Nanobody design against a gene transfer agent family protein

Target, a gene transfer agent family protein from Cypionkella sp.: MPDKISHRGFFGTTDYTFCLTDEMLTELEHITGQGIGAIYATFIAGQFAADSLREIIRLGMIGGGASPEYSLRKVQAYATNRPLGELMALALNILDARWSGVADDAQLAEAAATGDLAAALQVPA

Starting nanobody, numbered sequentially along the chain: DVQLVESGGGLVQPGGSLRLSCAASESTISDYIIAWYRQGPGEQRELVAVIAVYGFTIYADSVKGRFTISRDNAKNMVYLLMSNLRPEDTAVYYCNRIGAEPWGQGTQVTVSS

In silico complex, binder last:
């Protein structure tokens, strides 16, 4: 289970696990005609297509374990003709989880206890 | 609603550094995508940097390489470390959730010799 690249979030009426697995990333690139780096860049620039929001959510849901048919029905019900702001935030969280990874709770707890997260992660100042 | 308060602004010489802070008092900030914006005199507010929930960061071209956005979820804080400051960085700086409408008072950064 790719727990370290999954986002758990509310969508529609309940929480789901979303994961852009390697297979789902490949499908997203095919559907959009863009490489994953370009997809991230369009979200940063606010130049994303509305269909990209829905496809990230749908493919994330499939990668998180839902069937393709179920995922399509949920996106049709809760991500079609709906305010785009919440969809954008969810889509970005899904992209972010895949890009950044979800930190281990033990690593975060140790960093918090020392008060030196940058040093714990060996990130330059 | 999440109430965000900006602090850490001030007067600094060109080439200097400042660290701005974005604090929430009533809600956990770790669940939100947080951005820093700025508005110079007579200018439109512009996006400066974004930090997402798991750590993805985005920078405007004008600040890339000089500014660093970070978050400390244990302290419920987001920071903007500004280095090698220039007079054109003079602005009121705001932090907010992506897509949120109420803006805080901001914190003034003035870069002048």
């Amino acid at each position: 289970m790719p727990d370290k690249i999954s986002h758990r979030g509310f969508f529609g009426t309940t929480d789901y696990t979303f994961c852009l697995t390697d297979e789902m990333l490949t499908e997203l690139e095919h559907i959009t005609g863009q490489g994953i780096g370009a997809i991230y860049a369009t979200f940063i620039a606010g130049q994303f297509a509305a269909d990209s929001l829905r496809e990230i959510i749908r493919l994330g849901m499939i990668g998180g374990g839902a069937s393709p048919e179920y995922s399509l029905r949920k996106v049709q019900a809760y991500a079609t003709n709906r305010p785009l702001g919440e969809l954008m935030a969810l889509a970005l969280n899904i992209l972010d989880a895949r890009w950044s990874g979800v930190a281990d709770d033990a690593q975060l707890a140790e960093a918090a206890a020392t008060g030196d997260l940058a040093a714990a992660l060996q990130v330059p100042a | 609603d999440v109430q965000l308060v900006e602090s850490g602004g001030g007067l600094v010489q060109p080439g200097g550094s400042l660290r701005l802070s974005c604090a929430a008092s009533e809600s956990t900030i770790s669940d939100y995508i947080i951005a820093w914006y700025r508005q110079g005199p007579g200018e439109q507010r512009e996006l400066v940097a974004v930090i997402a929930v798991y750590g993805f960061t985005i920078y405007a071209d004008s600040v890339k390489g000089r500014f660093t956005i970070s978050r400390d979820n244990a302290k419920n804080m987001v920071y903007l470390l500004m280095s090698n400051l220039r007079p054109e960085d003079t602005a009121v700086y705001y932090c907010n959730r992506i897509g949120a409408e109420p803006w805080g008072q901001g914190t003034q950064v003035t870069v002048s010799s």

All structures and binding effects described here were computed, and none was measured.

Mutant 1. The starting nanobody, the first parent sequence, received three substitutions: I to Y at position 33 in CDR1, and Y to W at position 54 and F to L at position 56 in CDR2. The parent had no reliable binding pose, so the old residues had no assignable contacts. The mutant ranked worse. It also lacked a reliable pose, leaving the result unexplained.

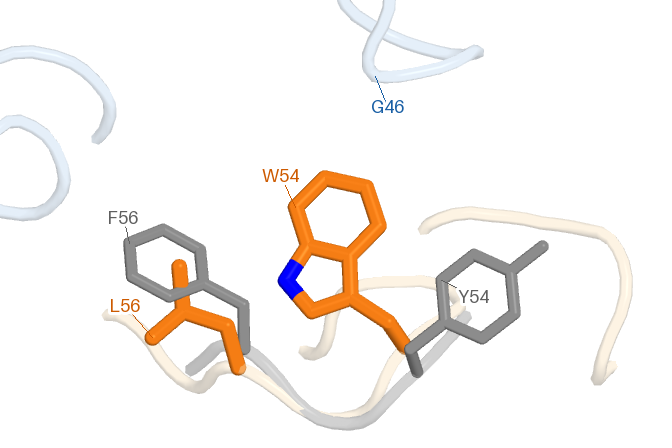
Y to W at 54 and F to L at 56 near target G46, with the old binder laid onto the new pose (old side chains gray, new ones orange, target residues blue). In every panel, a dashed line is a polar contact in that particular model; the text follows the consensus of the predictions, so the two can differ.

Mutant 2. The substitution was I to V at position 58 in CDR2, where the isoleucine had no known partner. Predicted affinity decreased. Valine is one carbon shorter, but with neither complex placed confidently, the loss could not be traced to a contact.

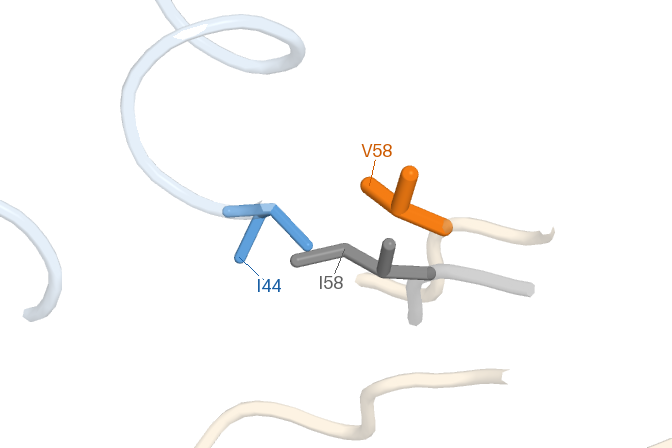
I to V at position 58, with target I44.

Mutant 3. Y to Q at position 54 exchanged an aromatic ring, its contacts undefined, for a flexible amide. The calculation disfavored it. The pose stayed uncertain and offered no explanation.

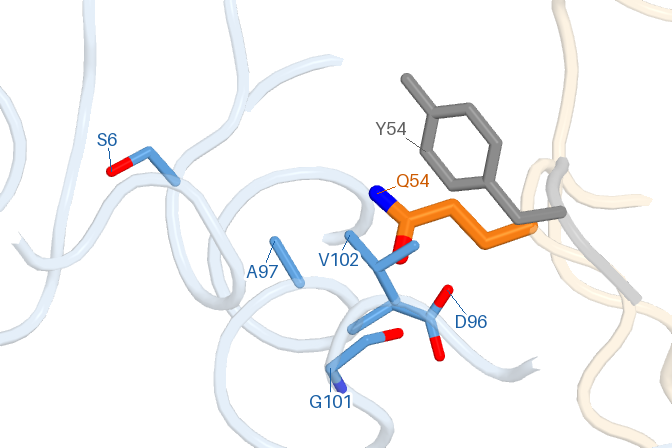
Y to Q at position 54 near target S6, D96, A97, G101 and V102, with the old binder laid onto the new pose.

Mutant 4. I to Y at position 33 was combined with G to H at position 55 in CDR2 and I to L at position 98 in CDR3. None of the old residues had established contacts. The combination was predicted to be deleterious. No dependable pose emerged, and the three effects could not be separated.

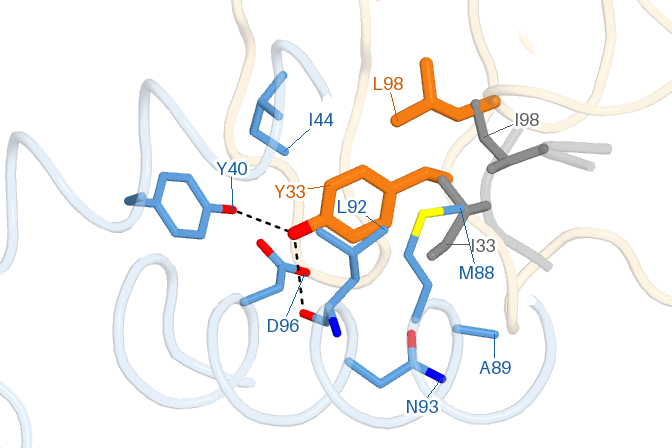
I to Y at 33 and I to L at 98, with target Y40, I44, M88, A89, L92, N93 and D96.

Mutant 5. F to Y at position 56 added a hydroxyl to a ring whose partners were unknown. This was predicted to weaken binding. Burying a hydroxyl can be costly, but the pose was too uncertain to show whether that applied.

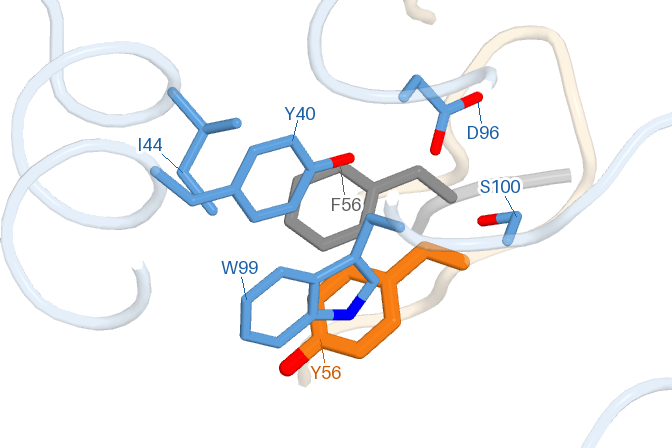
F to Y at position 56, with target Y40, I44, D96, W99 and S100.

Mutant 6. I to T at position 33 put a smaller, more polar side chain in place of an isoleucine with no assignable contacts. Predicted affinity increased greatly, and this mutant became the parent sequence. The complex now had a confident pose, with T33 resting against target L92. Threonine keeps the branching of isoleucine with less bulk, which may have let the nanobody settle against that helix. Its hydroxyl had no identified hydrogen-bond partner on the target.

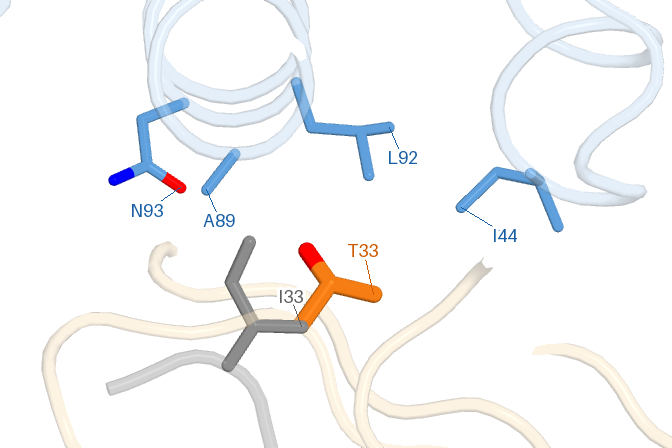
I to T at position 33, with target I44, A89, L92 and N93.

Mutant 7. The substitutions were T to L at position 57 in CDR2, and I to L at position 98 and G to W at position 99 in CDR3. Binder I98 had packed against target I44, M88 and L92, while T57 and G99 had made no persistent target contact. The calculation favored the mutant, and all three substitutions passed into the parent sequence. The new binder W99 hydrogen-bonded to the backbone of target I44 and lay against I44, A45 and G46. L98 retained only I44, L57 still had no lasting contact, and binder V50 lost its contact with I44. An indole offers both a broad nonpolar face and a hydrogen-bond donor, a plausible source of the gain, although no mutant tested it alone.

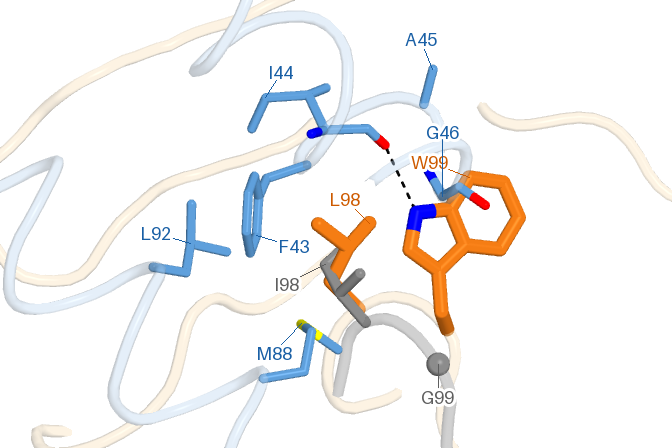
I to L at 98 and G to W at 99 near target F43, I44, A45, G46, M88 and L92, with the old binder laid onto the new pose.

Mutant 8. R to K at position 97 in CDR3 altered a residue that formed a salt bridge with target E86. The substitution was predicted to be neutral, and the parent sequence was kept. Lysine only grazed E86, and binder V53 lost its backbone hydrogen bond to target D96. The salt bridge therefore seemed to contribute little.

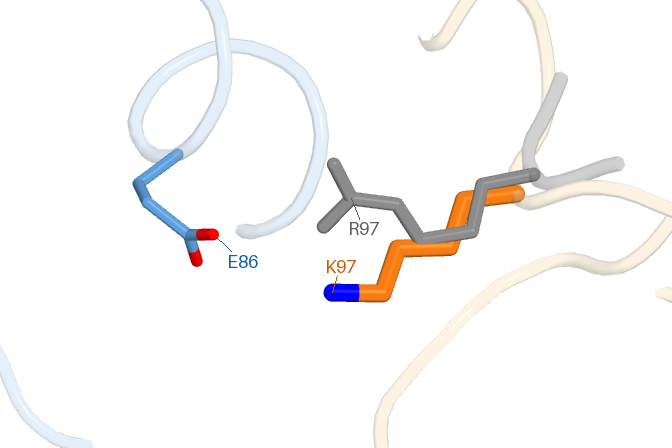
R to K at position 97, with target E86.

Mutant 9. This mutant carried Y to F at position 32 in CDR1, Y to F at position 54 and L to G at position 98. Binder Y32 had hydrogen-bonded to target E86 and touched A89, and L98 had touched I44. Binder Y54 had hydrogen-bonded to target H7, packed against H7, D96, A97 and V102, and bonded to D96 through its backbone. The mutant ranked far worse and had no reliable pose. Removing two hydroxyls and a nonpolar side chain probably cost several interactions, in unknown proportions.

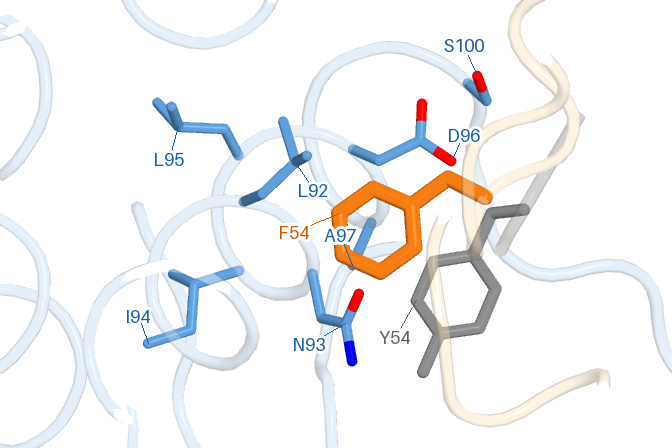
Y to F at position 54 near target L92 to A97 and S100, with the mutant laid onto the parent's pose.

Mutant 10. T to V at position 33 came with Y to H at position 54 and G to D at position 55. Binder T33 had touched target L92, Y54 had spanned H7, D96, A97 and V102, and the G55 backbone had hydrogen-bonded to D96. Predicted affinity decreased sharply, and the pose became uncertain. An aspartate beside target D96 could have been repelled, but the other two substitutions may have mattered as much.

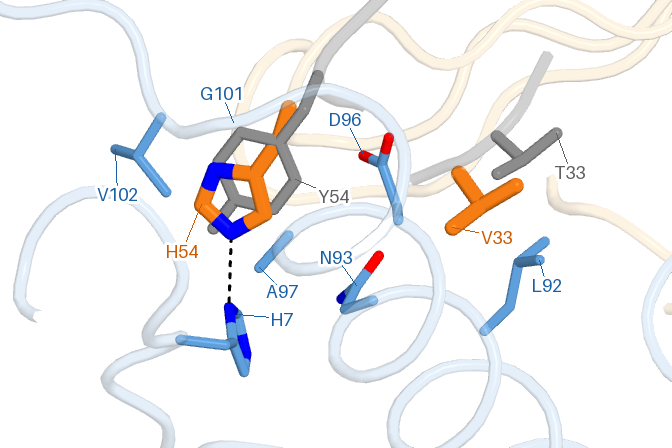
Y to H at 54 and T to V at 33, with target H7, L92, N93, D96, A97, G101 and V102.

Mutant 11. A to Q at position 52 in CDR2 enlarged a side chain that sat against target D96. It was predicted to be strongly deleterious. Glutamine gained a hydrogen bond to target Y40 and packed against L92 and D96. However, binder D31 lost its backbone hydrogen bond to target N93, and binder Y32 lost both E86 and A89. The longer side chain apparently pushed CDR1 off the target, so a local gain came at a greater cost elsewhere.

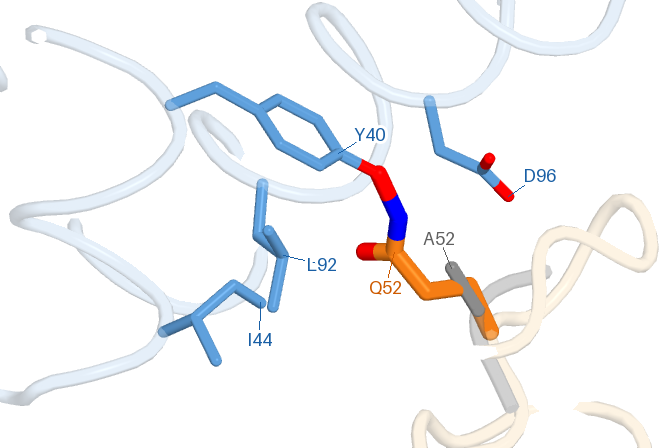
A to Q at position 52, with target Y40, I44, L92 and D96.

Mutant 12. The substitutions were Y to M at position 32, T to W at position 33 and A to Y at position 52. The old residues had contacted target E86 and A89, L92, and D96, respectively. The calculation heavily disfavored this mutant, and no trustworthy pose remained. Two large rings replacing small side chains probably crowded the target helix, though neither was tested alone.

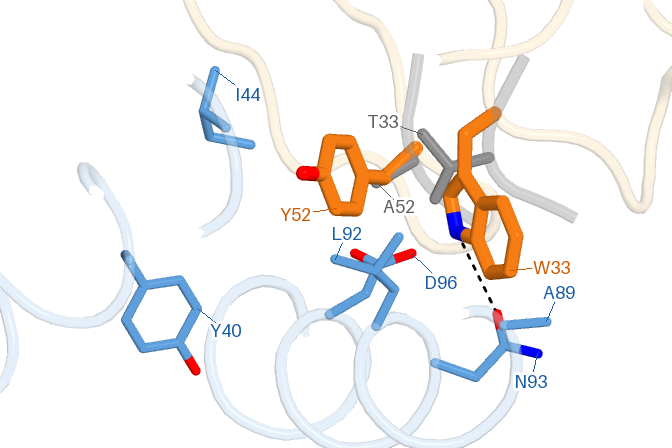
T to W at 33 and A to Y at 52, with target Y40, I44, A89, L92, N93 and D96.

Mutant 13. G to D at position 55 was joined by F to I at position 56 and L to M at position 98. Binder G55 had bonded to target D96 through its backbone, and L98 had touched I44. Binder F56 had packed against target Y40, I44 and W99, with a backbone hydrogen bond to S100. The set was predicted to weaken binding greatly, and the model no longer placed the nanobody confidently. Charge repulsion near D96 and the loss of aromatic packing were both possible causes.

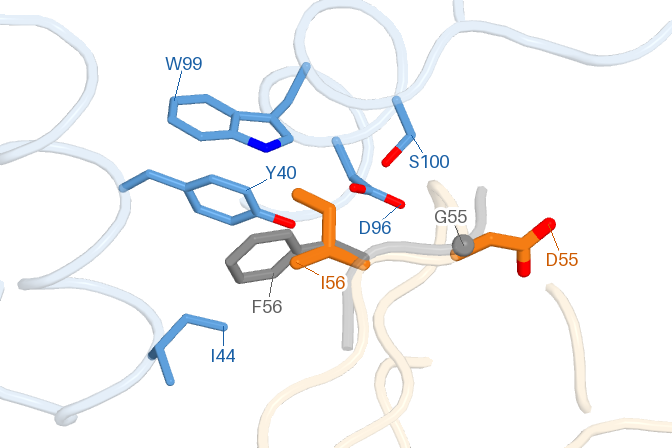
F to I at 56 and G to D at 55 near target Y40, I44, D96, W99 and S100, with the mutant laid onto the parent's pose.

Mutant 14. Y to M at position 54 replaced the tyrosine that bonded to target H7 and also lay against D96, A97 and V102. The mutant ranked much worse and lost its defined pose. This single substitution showed how much the prediction depended on Y54. Methionine supplies nonpolar surface, but presumably could not stand in for a flat ring tipped with a hydroxyl.

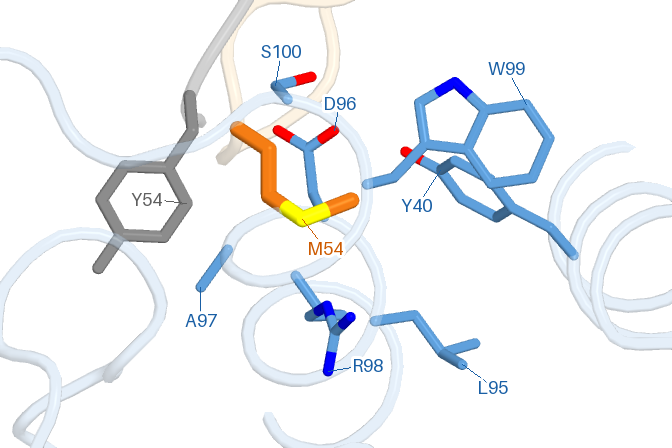
Y to M at position 54 near target Y40 and L95 to S100, with the mutant laid onto the parent's pose.

Mutant 15. Y to I at position 54 put a branched aliphatic side chain in place of the same tyrosine, with its contacts to target H7, D96, A97 and V102. A large decrease in predicted affinity followed, again without a reliable pose. Like methionine, isoleucine lacks both ring and hydroxyl, suggesting that hydrophobicity alone was insufficient here.

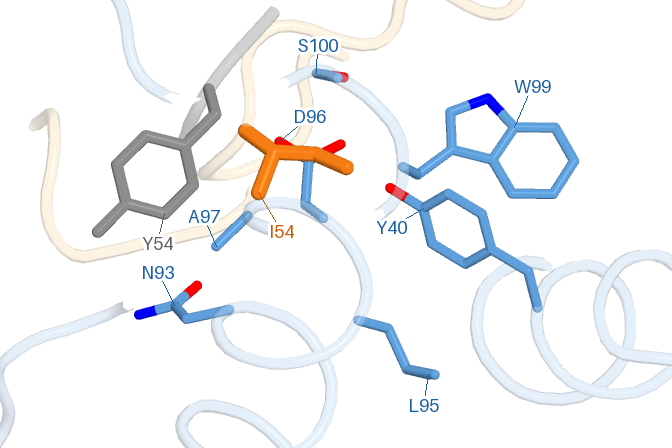
Y to I at position 54 near target Y40, N93, L95, D96, A97, W99 and S100, with the mutant laid onto the parent's pose.

Mutant 16. D to Q at position 31 in CDR1 was combined with Y to L at position 54 and G to Q at position 55. The backbones of binder D31 and G55 had bonded to target N93 and D96, respectively, while Y54 had occupied its site beside H7. The combination was predicted to be highly deleterious, and its pose was unreliable. Losing Y54 could have been enough, so little could be inferred about the glutamines.

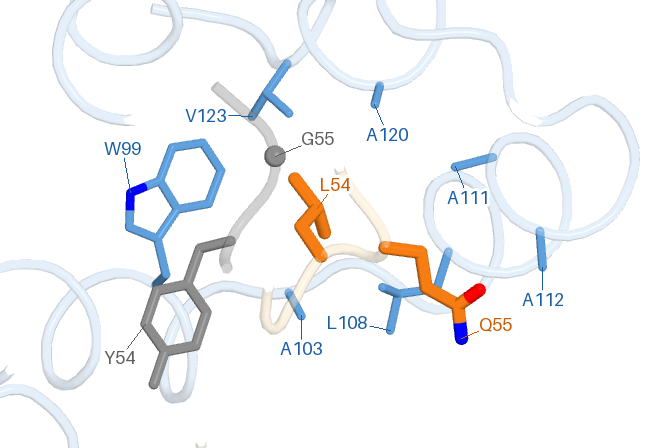
Y to L at 54 and G to Q at 55, with target W99, A103, L108, A111, A112, A120 and V123.

Mutant 17. I to Y at position 58 changed a residue that packed against target I44. It was predicted to strengthen binding and was carried into the parent sequence. Tyrosine packed against the same I44, while binder Y32 lost its hydrogen bond to target E86. The contacts did not clearly explain the gain. A broader side chain may have covered I44 better, consistent with the decrease for the smaller valine, although that came from a parent with an uncertain pose.

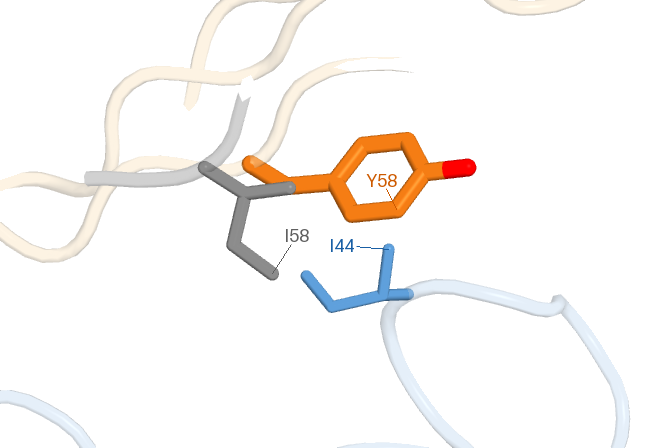
I to Y at position 58, with target I44.

Mutant 18. The substitutions were Y to N at position 54, F to V at position 56 and L to A at position 98. Binder Y54 had engaged target H7, D96, A97 and V102, F56 had engaged Y40, I44, W99 and S100, and L98 had touched I44. Predicted affinity decreased steeply, and no confident pose was found. All three side chains had shrunk, probably stripping packing from both ends of the site.

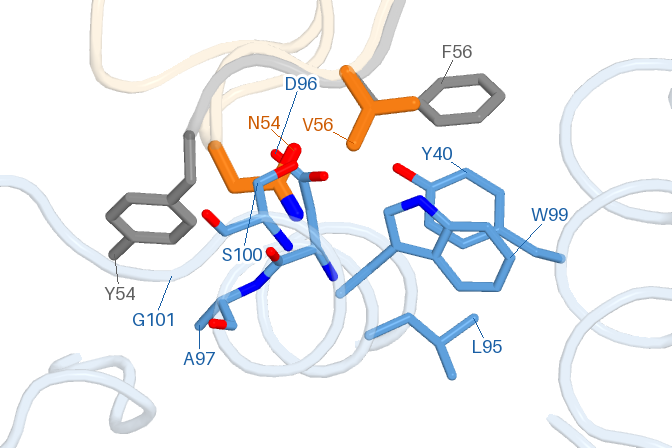
Y to N at 54 and F to V at 56 near target Y40, L95, D96, A97, W99, S100 and G101, with the mutant laid onto the parent's pose.

The best design overall was mutant 17, which differed from the start by T33, L57, Y58, L98 and W99. It ranked far better than the starting nanobody and had a confident predicted interface.

Final nanobody: DVQLVESGGGLVQPGGSLRLSCAASESTISDYTIAWYRQGPGEQRELVAVIAVYGFLYYADSVKGRFTISRDNAKNMVYLLMSNLRPEDTAVYYCNRLWAEPWGQGTQVTVSS

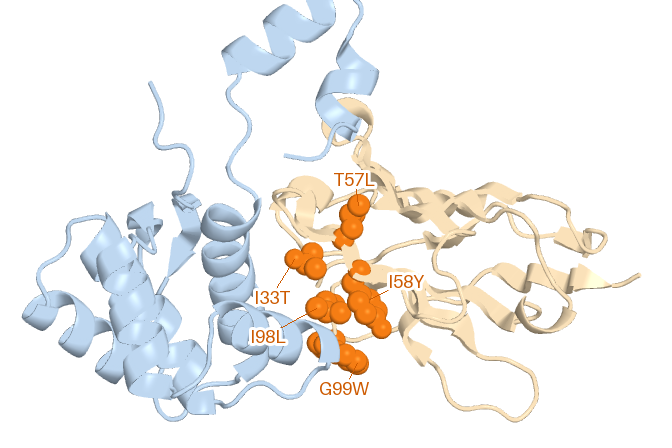
The final complex, with the target pale blue, the binder pale orange and the side chains that differ from the start as orange spheres.

The predictions favored a binder that covered the nonpolar patch around target I44 with large side chains. Binder F56, Y58, L98 and W99 all met that residue. F56 also reached target Y40 and W99, while binder W99 extended over target A45, G46 and M88 and hydrogen-bonded to the backbone of F43 and I44. Support was most direct for tyrosine at 58, since L98 and W99 arrived together with L57.

Along the target helix bearing L92, N93 and D96, the predictions favored small side chains and close backbone approach. Threonine at binder position 33 and alanine at 52 suited this surface. The backbones of binder V53, Y54 and G55 bonded to target D96, that of D31 to N93, and that of F56 to S100. Position 54 called for tyrosine, packed against target H7, D96, A97 and V102 and hydrogen-bonded to H7. Every mutant that replaced it ranked worse.

The calculations argued against losing Y54 or enlarging A52. Bulky rings at 33, replacements of G55 and aliphatic residues at 56 also appeared unfavorable, although they were tested only in combinations. Polar contacts with target E86 seemed dispensable, and an extra hydrogen bond was not favored when it came at the expense of the neighboring loop's contacts.